The target was a MoaD/ThiS family protein from a Deltaproteobacteria bacterium.

Target sequence: MARVRVKLAGMIERRMVNQVYEEELEKELRLKELFERLDKKGGRSKRYFKQMLKLPIQPVLLINGEQSDLPEALEKVVKDGDEIALLMPMAGG

Starting minibinder sequence: PTVEEVRKENLGMLDFLYDIAGHIPPLKKLREKYRKMLLESNDIEEIEEIGAVFSLEVIAEIHRANQ

In silico complex, binder last:
């Protein structure tokens, strides 16, 4: 079982978004699968991770405080204790 | 939205971003600057611009720290 924390911050559809997710994972997930899981929890109209990853301005991904390259890092397996942040500037309009 | 609602939202985001990236040394010094700017403005458009500027600076410093 892996315990992970995910933070999301930025401007999505001209709306300021900041979210904290805390998850317990009973099986290994790649980062992309974790983001899909979190989007499903947010409801049909709140697919923030999918929306941020599709924007022409690339978001910043931090894993344990260090930047990781997208899209390659989406294939990394999430580990117990990981702290993940996906950030984009609020001037992305 | 009112000026106070926009200010509060931007102050909240400032704190949120600093919780994520405030360990980066240049950013430690800038938090109070942006807080003061947000508290002193009474114009919604100006407050939103201050928010955009600090978010861009946070992103820039993350990139610089990882070079």
């Amino acid at each position: 079982m892996a315990r992970v924390r995910v933070k999301l911050a930025g401007m999505i559809e001209r709306r300021m978004v900041n979210q904290v997710y805390e998850e317990e994972l009973e099986k290994e997930l790649r980062l992309k699968e974790l983001f899909e899981r979190l989007d499903k929890k947010g409801g049909r109209s709140k697919r923030y991770f999918k929306q941020m990853l599709k924007l022409p301005i690339q978001p910043v991904l931090l894993i344990n405080g260090e930047q990781s390259d997208l899209p390659e890092a989406l294939e990394k397996v999430v580990k117990d204790g990981d702290e993940i942040a996906l950030l984009m500037p609020m001037a992305g309009g | 939205p009112t000026v106070e609602e926009v200010r509060k939202e931007n102050l909240g985001m400032l704190d949120f971003l600093y919780d994520i990236a405030g360990h980066i040394p240049p950013l430690k010094k800038l938090r109070e600057k942006y807080r003061k700017m947000l508290l002193e403005s009474n114009d919604i458009e100006e407050i939103e611009e201050i928010g955009a500027v600090f978010s861009l600076e946070v992103i820039a410093e993350i990139h610089r720290a990882n070079q």

All structures and binding outcomes described here were predicted computationally rather than measured.

## Candidate 1: M13L/F16Y

The starting design served as the first template, the running best on which mutations were made. M13L/F16Y changed two residues of its helix 1: M13 had rested against target A9, M16, N18 and M90, and F16 against target K7, A9, N18, Q19 and V20. The modelled interaction became much weaker. No reliable pose emerged, and either mutation could have been responsible.

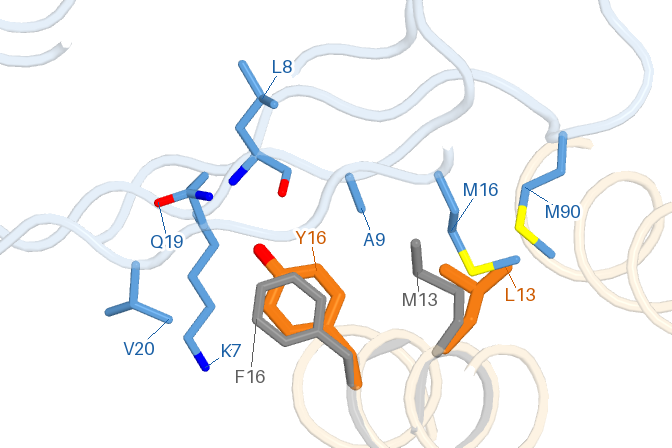
M13L/F16Y laid onto the template's pose, with old side chains gray, new ones orange and target residues, including K7, A9, M16 and M90, blue. Only one of the repeated predictions is pictured each time, with dashes for its possible hydrogen bonds; the discussion ignores those that don't recur across predictions.

## Candidate 2: N10S/V53I

N10S shortened a helix 1 residue that grazed target M16 and M90, while V53I enlarged a helix 3 residue with no lasting target contact. The predicted interaction weakened. Binder S10 grazed only target M16, and binder L17 newly met target M90, shifts that did not clearly explain the loss.

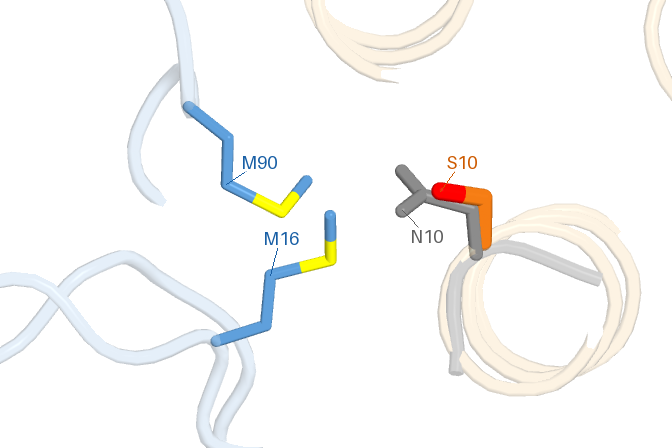
N10S beside target M16 and M90.

## Candidate 3: F16I

F16I alone replaced the helix 1 ring lying across the target strands that carry K7, A9 and N18 to V20. A far weaker modelled interaction followed, with no dependable placement. A shorter, branched side chain probably could not cover that surface as the flat ring had.

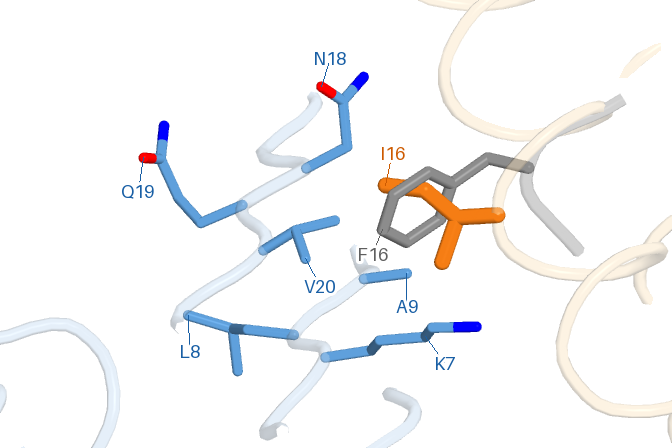
F16I among target K7, A9, N18 and V20.

## Candidate 4: F16Y/I62P

F16Y added a hydroxyl to the same ring, and I62P replaced a helix 3 residue touching target V60 and L62. The computed interaction weakened sharply, leaving the pose uncertain. Proline may have disrupted the helix, and the hydroxyl may have been costly to bury, but their effects were not separated.

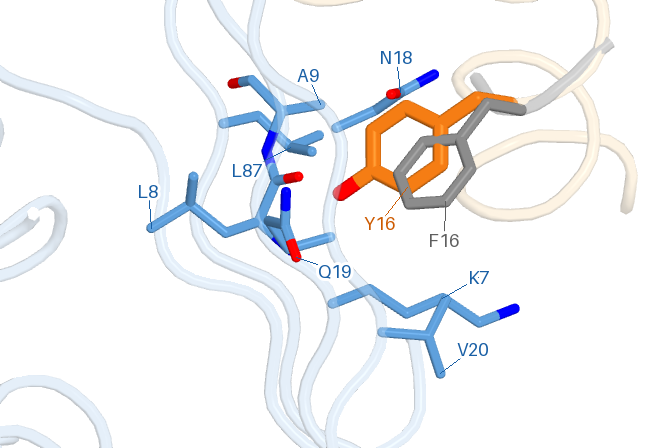
F16Y overlaid on the template's pose, near target K7, A9, V20 and L87.

## Candidate 5: D19Y/A52L

D19Y removed a helix 1 acid that skimmed target K7, and A52L enlarged a helix 3 residue seated against target A91. Together they made the modelled interaction much weaker, and no trustworthy complex formed. Lost attraction to the lysine was a possible cause, as was a poor fit of either larger side chain.

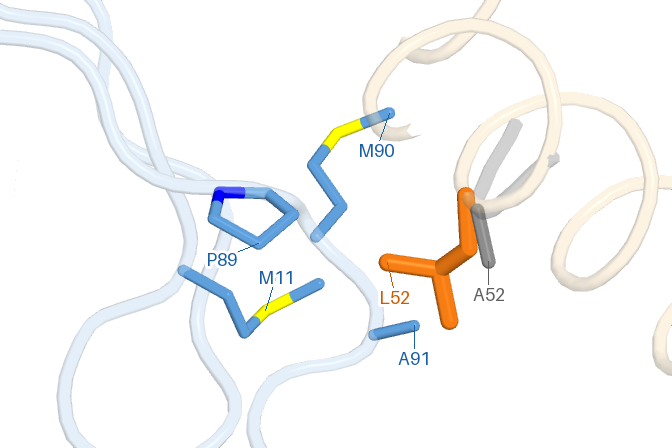
A52L superimposed on the template's pose, by target P89, M90 and A91.

## Candidate 6: I62V/H63S

I62V/H63S shortened two helix 3 residues: I62 had touched target V60 and L62, and H63 had hydrogen-bonded to target Q67. The predicted interaction came out weaker. Binder V62 kept only target L62, S63 lacked the hydrogen bond, and binder L56 lost target A91. The smaller pair probably left this patch less well covered.

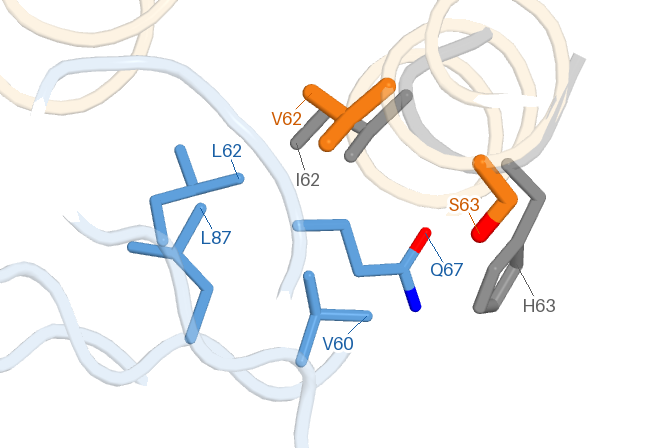
I62V/H63S facing target V60, L62, Q67 and L87.

## Candidate 7: M13R

M13R put a charge on helix 1 where methionine had nestled among target A9, M16, N18 and M90. The modelled interaction weakened greatly, and the binder had no well-defined position. This largely nonpolar site probably offered little to compensate for burying arginine.

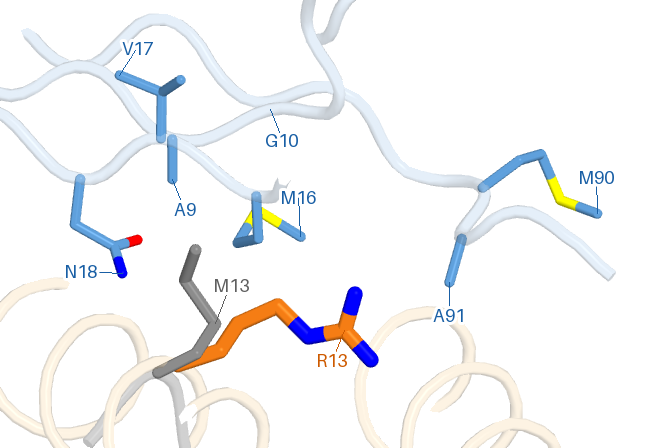
M13R amid target A9, M16, N18 and M90.

## Candidate 8: N10H/N66R

N10H changed the helix 1 residue grazing target M16 and M90, and N66R changed a helix 3 residue hydrogen-bonded to the backbone of target Q67. The modelled interaction grew stronger, making this the template. Binder H10 settled against target M16, while R66 leaned on target Q67 and formed a salt bridge with target D69. Binder H23 also gained a hydrogen bond to the backbone of target G65. Better packing, charge pairing or both may have helped.

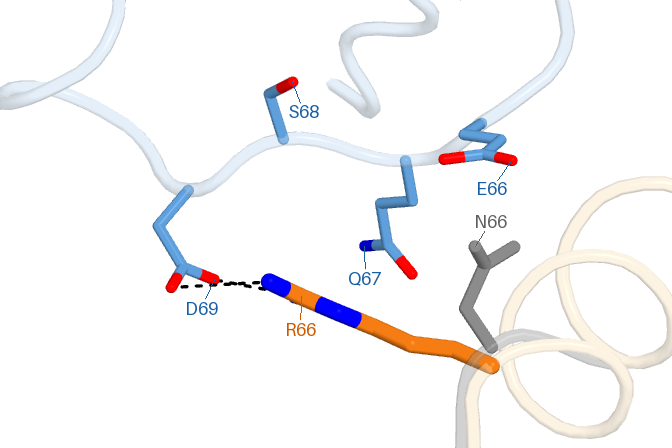
N66R alongside target E66, Q67, S68 and D69.

## Candidate 9: M13I/A52Y

M13I altered the helix 1 methionine among target A9, M16, N18 and M90, and A52Y the helix 3 alanine beside target A91. The result was a weaker computed interaction. Binder Y52 reached target A91 and G92, but I13 retained only target M16, and binder H10, F54 and L56 lost contacts. Isoleucine plausibly lacked methionine's reach, though tyrosine may have contributed.

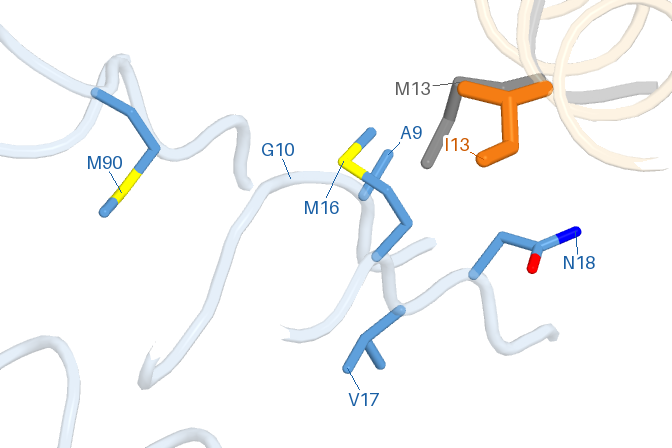
M13I near target A9, M16, N18 and M90.

## Candidate 10: H10F/D15N

In helix 1, H10F replaced the histidine on target M16, and D15N neutralized an acid without a persistent target partner. The predicted interaction strengthened, and both mutations entered the template. Binder F10 stayed on target M16, although binder M13, F54 and L56 lost contacts. A more hydrophobic ring may have suited the methionine, but the charge change could also have mattered.

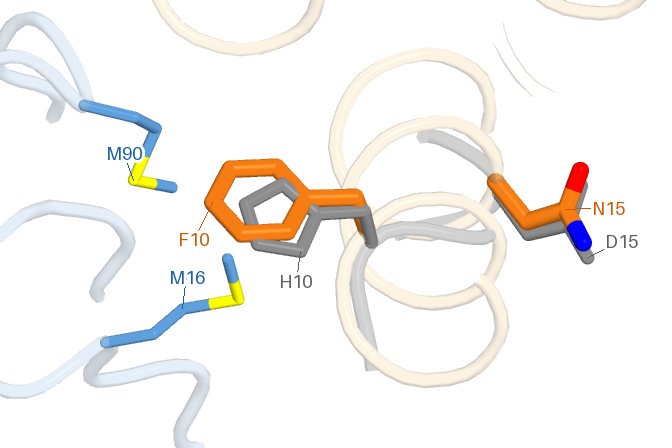
H10F/D15N with target M16 and M90.

## Candidate 11: G51L

G51L added a side chain at a helix 3 position that had made no consistent target contact. This strengthened the modelled interaction and was carried into the template. Binder L51 reached target M16, while binder M13, L17 and I59 picked up target N18, M90 and L87, respectively. Leucine probably filled space beside the methionine, and replacing glycine may also have steadied the helix.

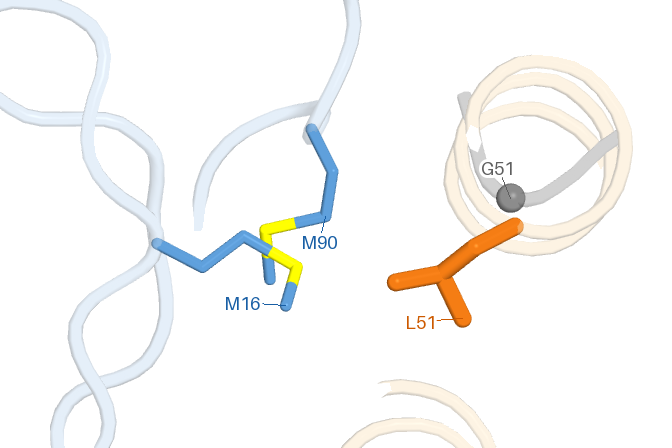
G51L next to target M16 and M90.

## Candidate 12: S55V

S55V replaced a helix 3 serine that lay against target P89 and M90 and hydrogen-bonded to the latter's backbone. The computed interaction was far weaker, with no convincing pose. Valine's side chain cannot form hydrogen bonds, and its branching close to the backbone may have fitted poorly against this target loop.

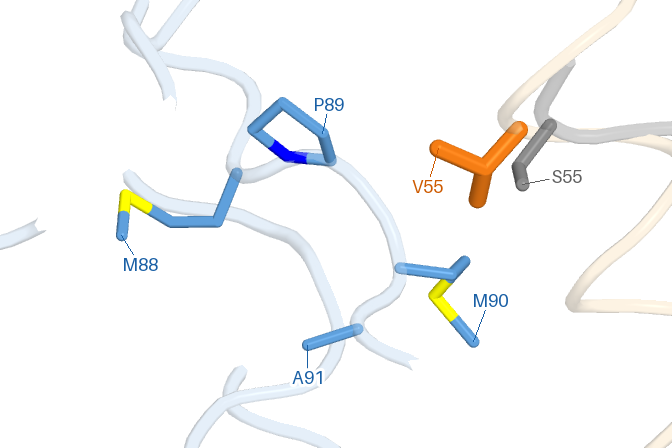
S55V beside target M88, P89, M90 and A91.

## Candidate 13: F16N/L51M

F16N removed the helix 1 ring from target K7, A9, N18 and V20, while L51M changed the helix 3 leucine on target M16. The modelled interaction weakened drastically, and the arrangement was unresolved. Losing the ring was the likelier cause, given candidate 3, although neither mutation was tested alone.

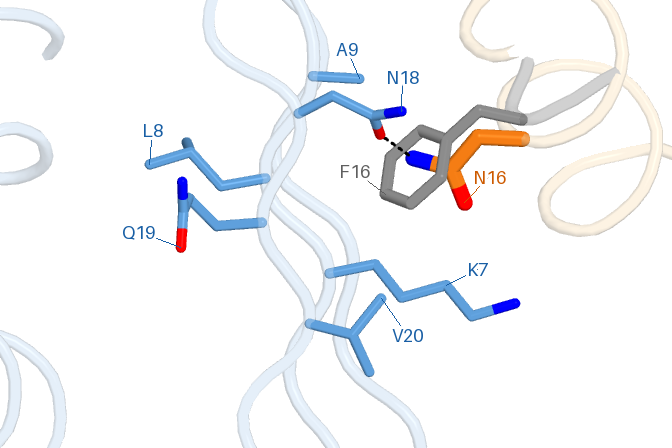
F16N facing target K7, A9, N18 and V20.

## Candidate 14: F16I

F16I was repeated on the current template, where the helix 1 ring covered target K7, A9, N18 and V20. The predicted interaction again became much weaker. Binder I16 held only target N18, and binder E9, I20 and I59 lost contacts while L17 and L51 gained some. The mutations accumulated elsewhere apparently could not substitute for the ring.

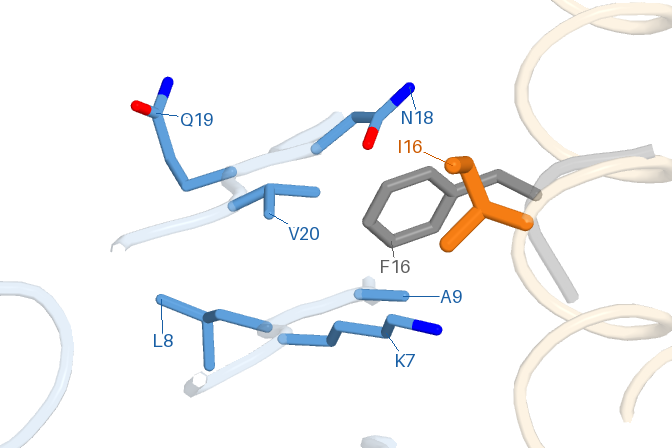
F16I near target K7, A9, N18 and V20.

## Candidate 15: H63Q

H63Q exchanged the helix 3 histidine hydrogen-bonded to target Q67 for another polar residue. The modelled interaction was essentially unchanged, and the template stayed. Binder Q63 merely brushed target Q67, suggesting that the hydrogen bond had contributed little.

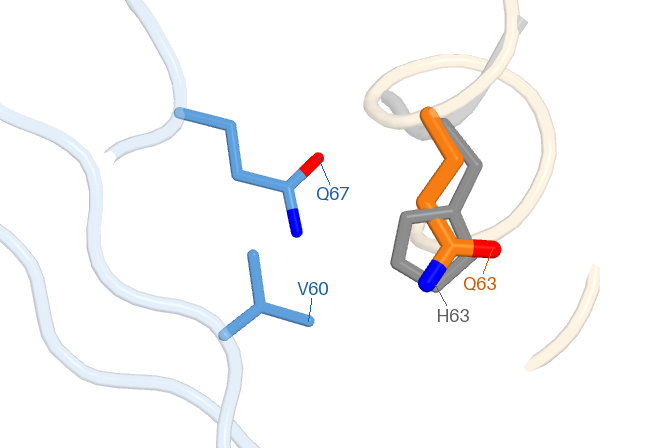
H63Q with target V60 and Q67.

## Candidate 16: F10P/D19S

F10P/D19S replaced two helix 1 residues, the ring on target M16 and the acid skimming target K7. A much weaker computed interaction resulted, without a credible pose. Proline probably disturbed the helix as well as removing the ring, though losing the acid, as in candidate 5, may also have hurt.

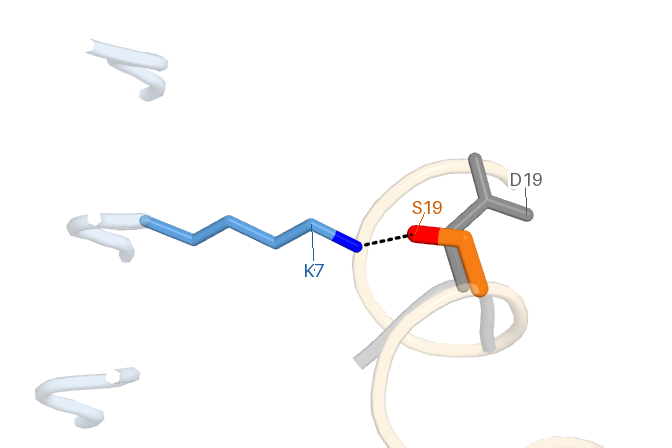
D19S beside target K7.

## Candidate 17: S41A/R66S

S41A changed a binder loop residue with no regular target contact, and R66S removed the helix 3 arginine that touched target Q67 and paired with target D69. The predicted interaction held about level, so the template was kept. Binder S66 hydrogen-bonded to target Q67, binder I62 lost that same residue, and binder L51 gained target M90. The new contacts may have offset the missing salt bridge.

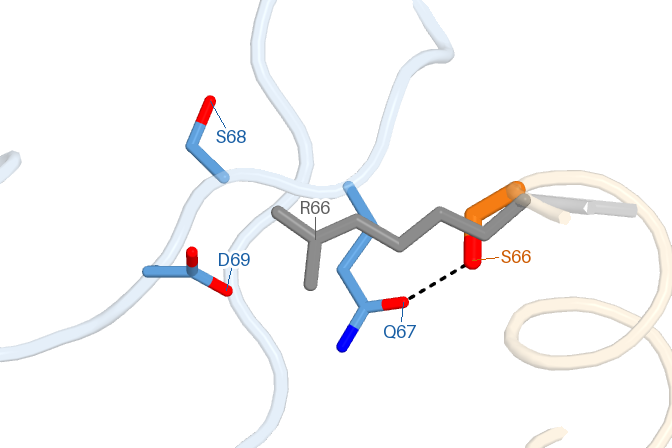
R66S by target Q67, S68 and D69.

## Candidate 18: S55W/L56K

S55W/L56K altered helix 3 neighbours that both touched target P89, the serine also hydrogen-bonding to the backbone of target M90. The modelled interaction hardly changed, and neither mutation was adopted. Binder W55 reached target A9, G10 and M90 and hydrogen-bonded to the backbone of target M88. Binder K56 met target M90, which binder M13 and L17 lost. Gains and losses seemingly balanced, so size alone was unlikely to explain the S55V result.

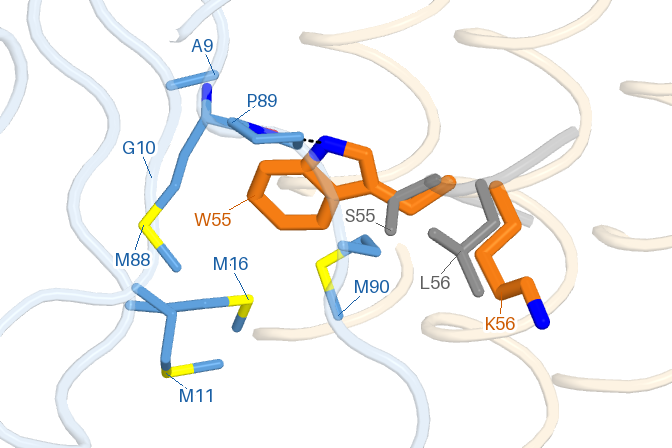
S55W/L56K among target A9, G10, M88, P89 and M90.

## The final design and the target's preferences

Candidate 11 was the best overall, carrying N10F/D15N/G51L/N66R relative to the start, with a far stronger modelled interaction and a confidently predicted interface.

Final sequence: PTVEEVRKEFLGMLNFLYDIAGHIPPLKKLREKYRKMLLESNDIEEIEEILAVFSLEVIAEIHRARQ

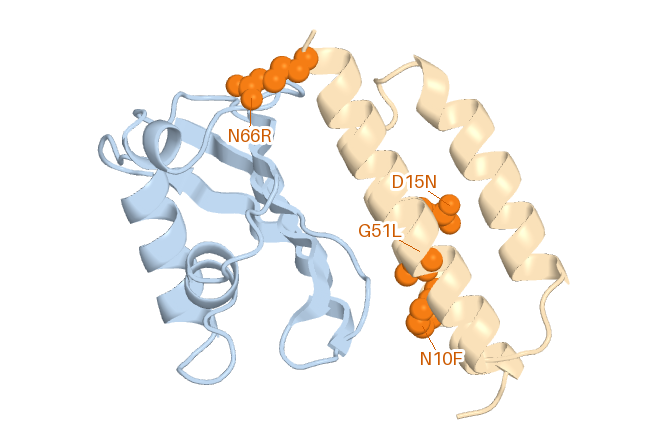
The final complex, with the target pale blue, the binder pale orange and side chains differing from the start as orange spheres.

The predictions favored a hydrophobic binder face, with phenylalanine at 16 across the target's strands, flexible methionine at 13 between target M16 and M90, and F10 and L51 around target M16. Binder I20, I59 and I62 extended that face over the patch around target V60, L62 and L87. Binder position 55 seemed to need a hydrogen-bond donor for the target loop's backbone, whereas 63 and 66 tolerated other polar residues.

The predictions disfavored isoleucine at binder position 16, arginine at 13 and valine at 55. On the less certain evidence of paired mutations, they also argued against other replacements of binder M13 or F16, removing binder D19, and placing proline in the contacting helices.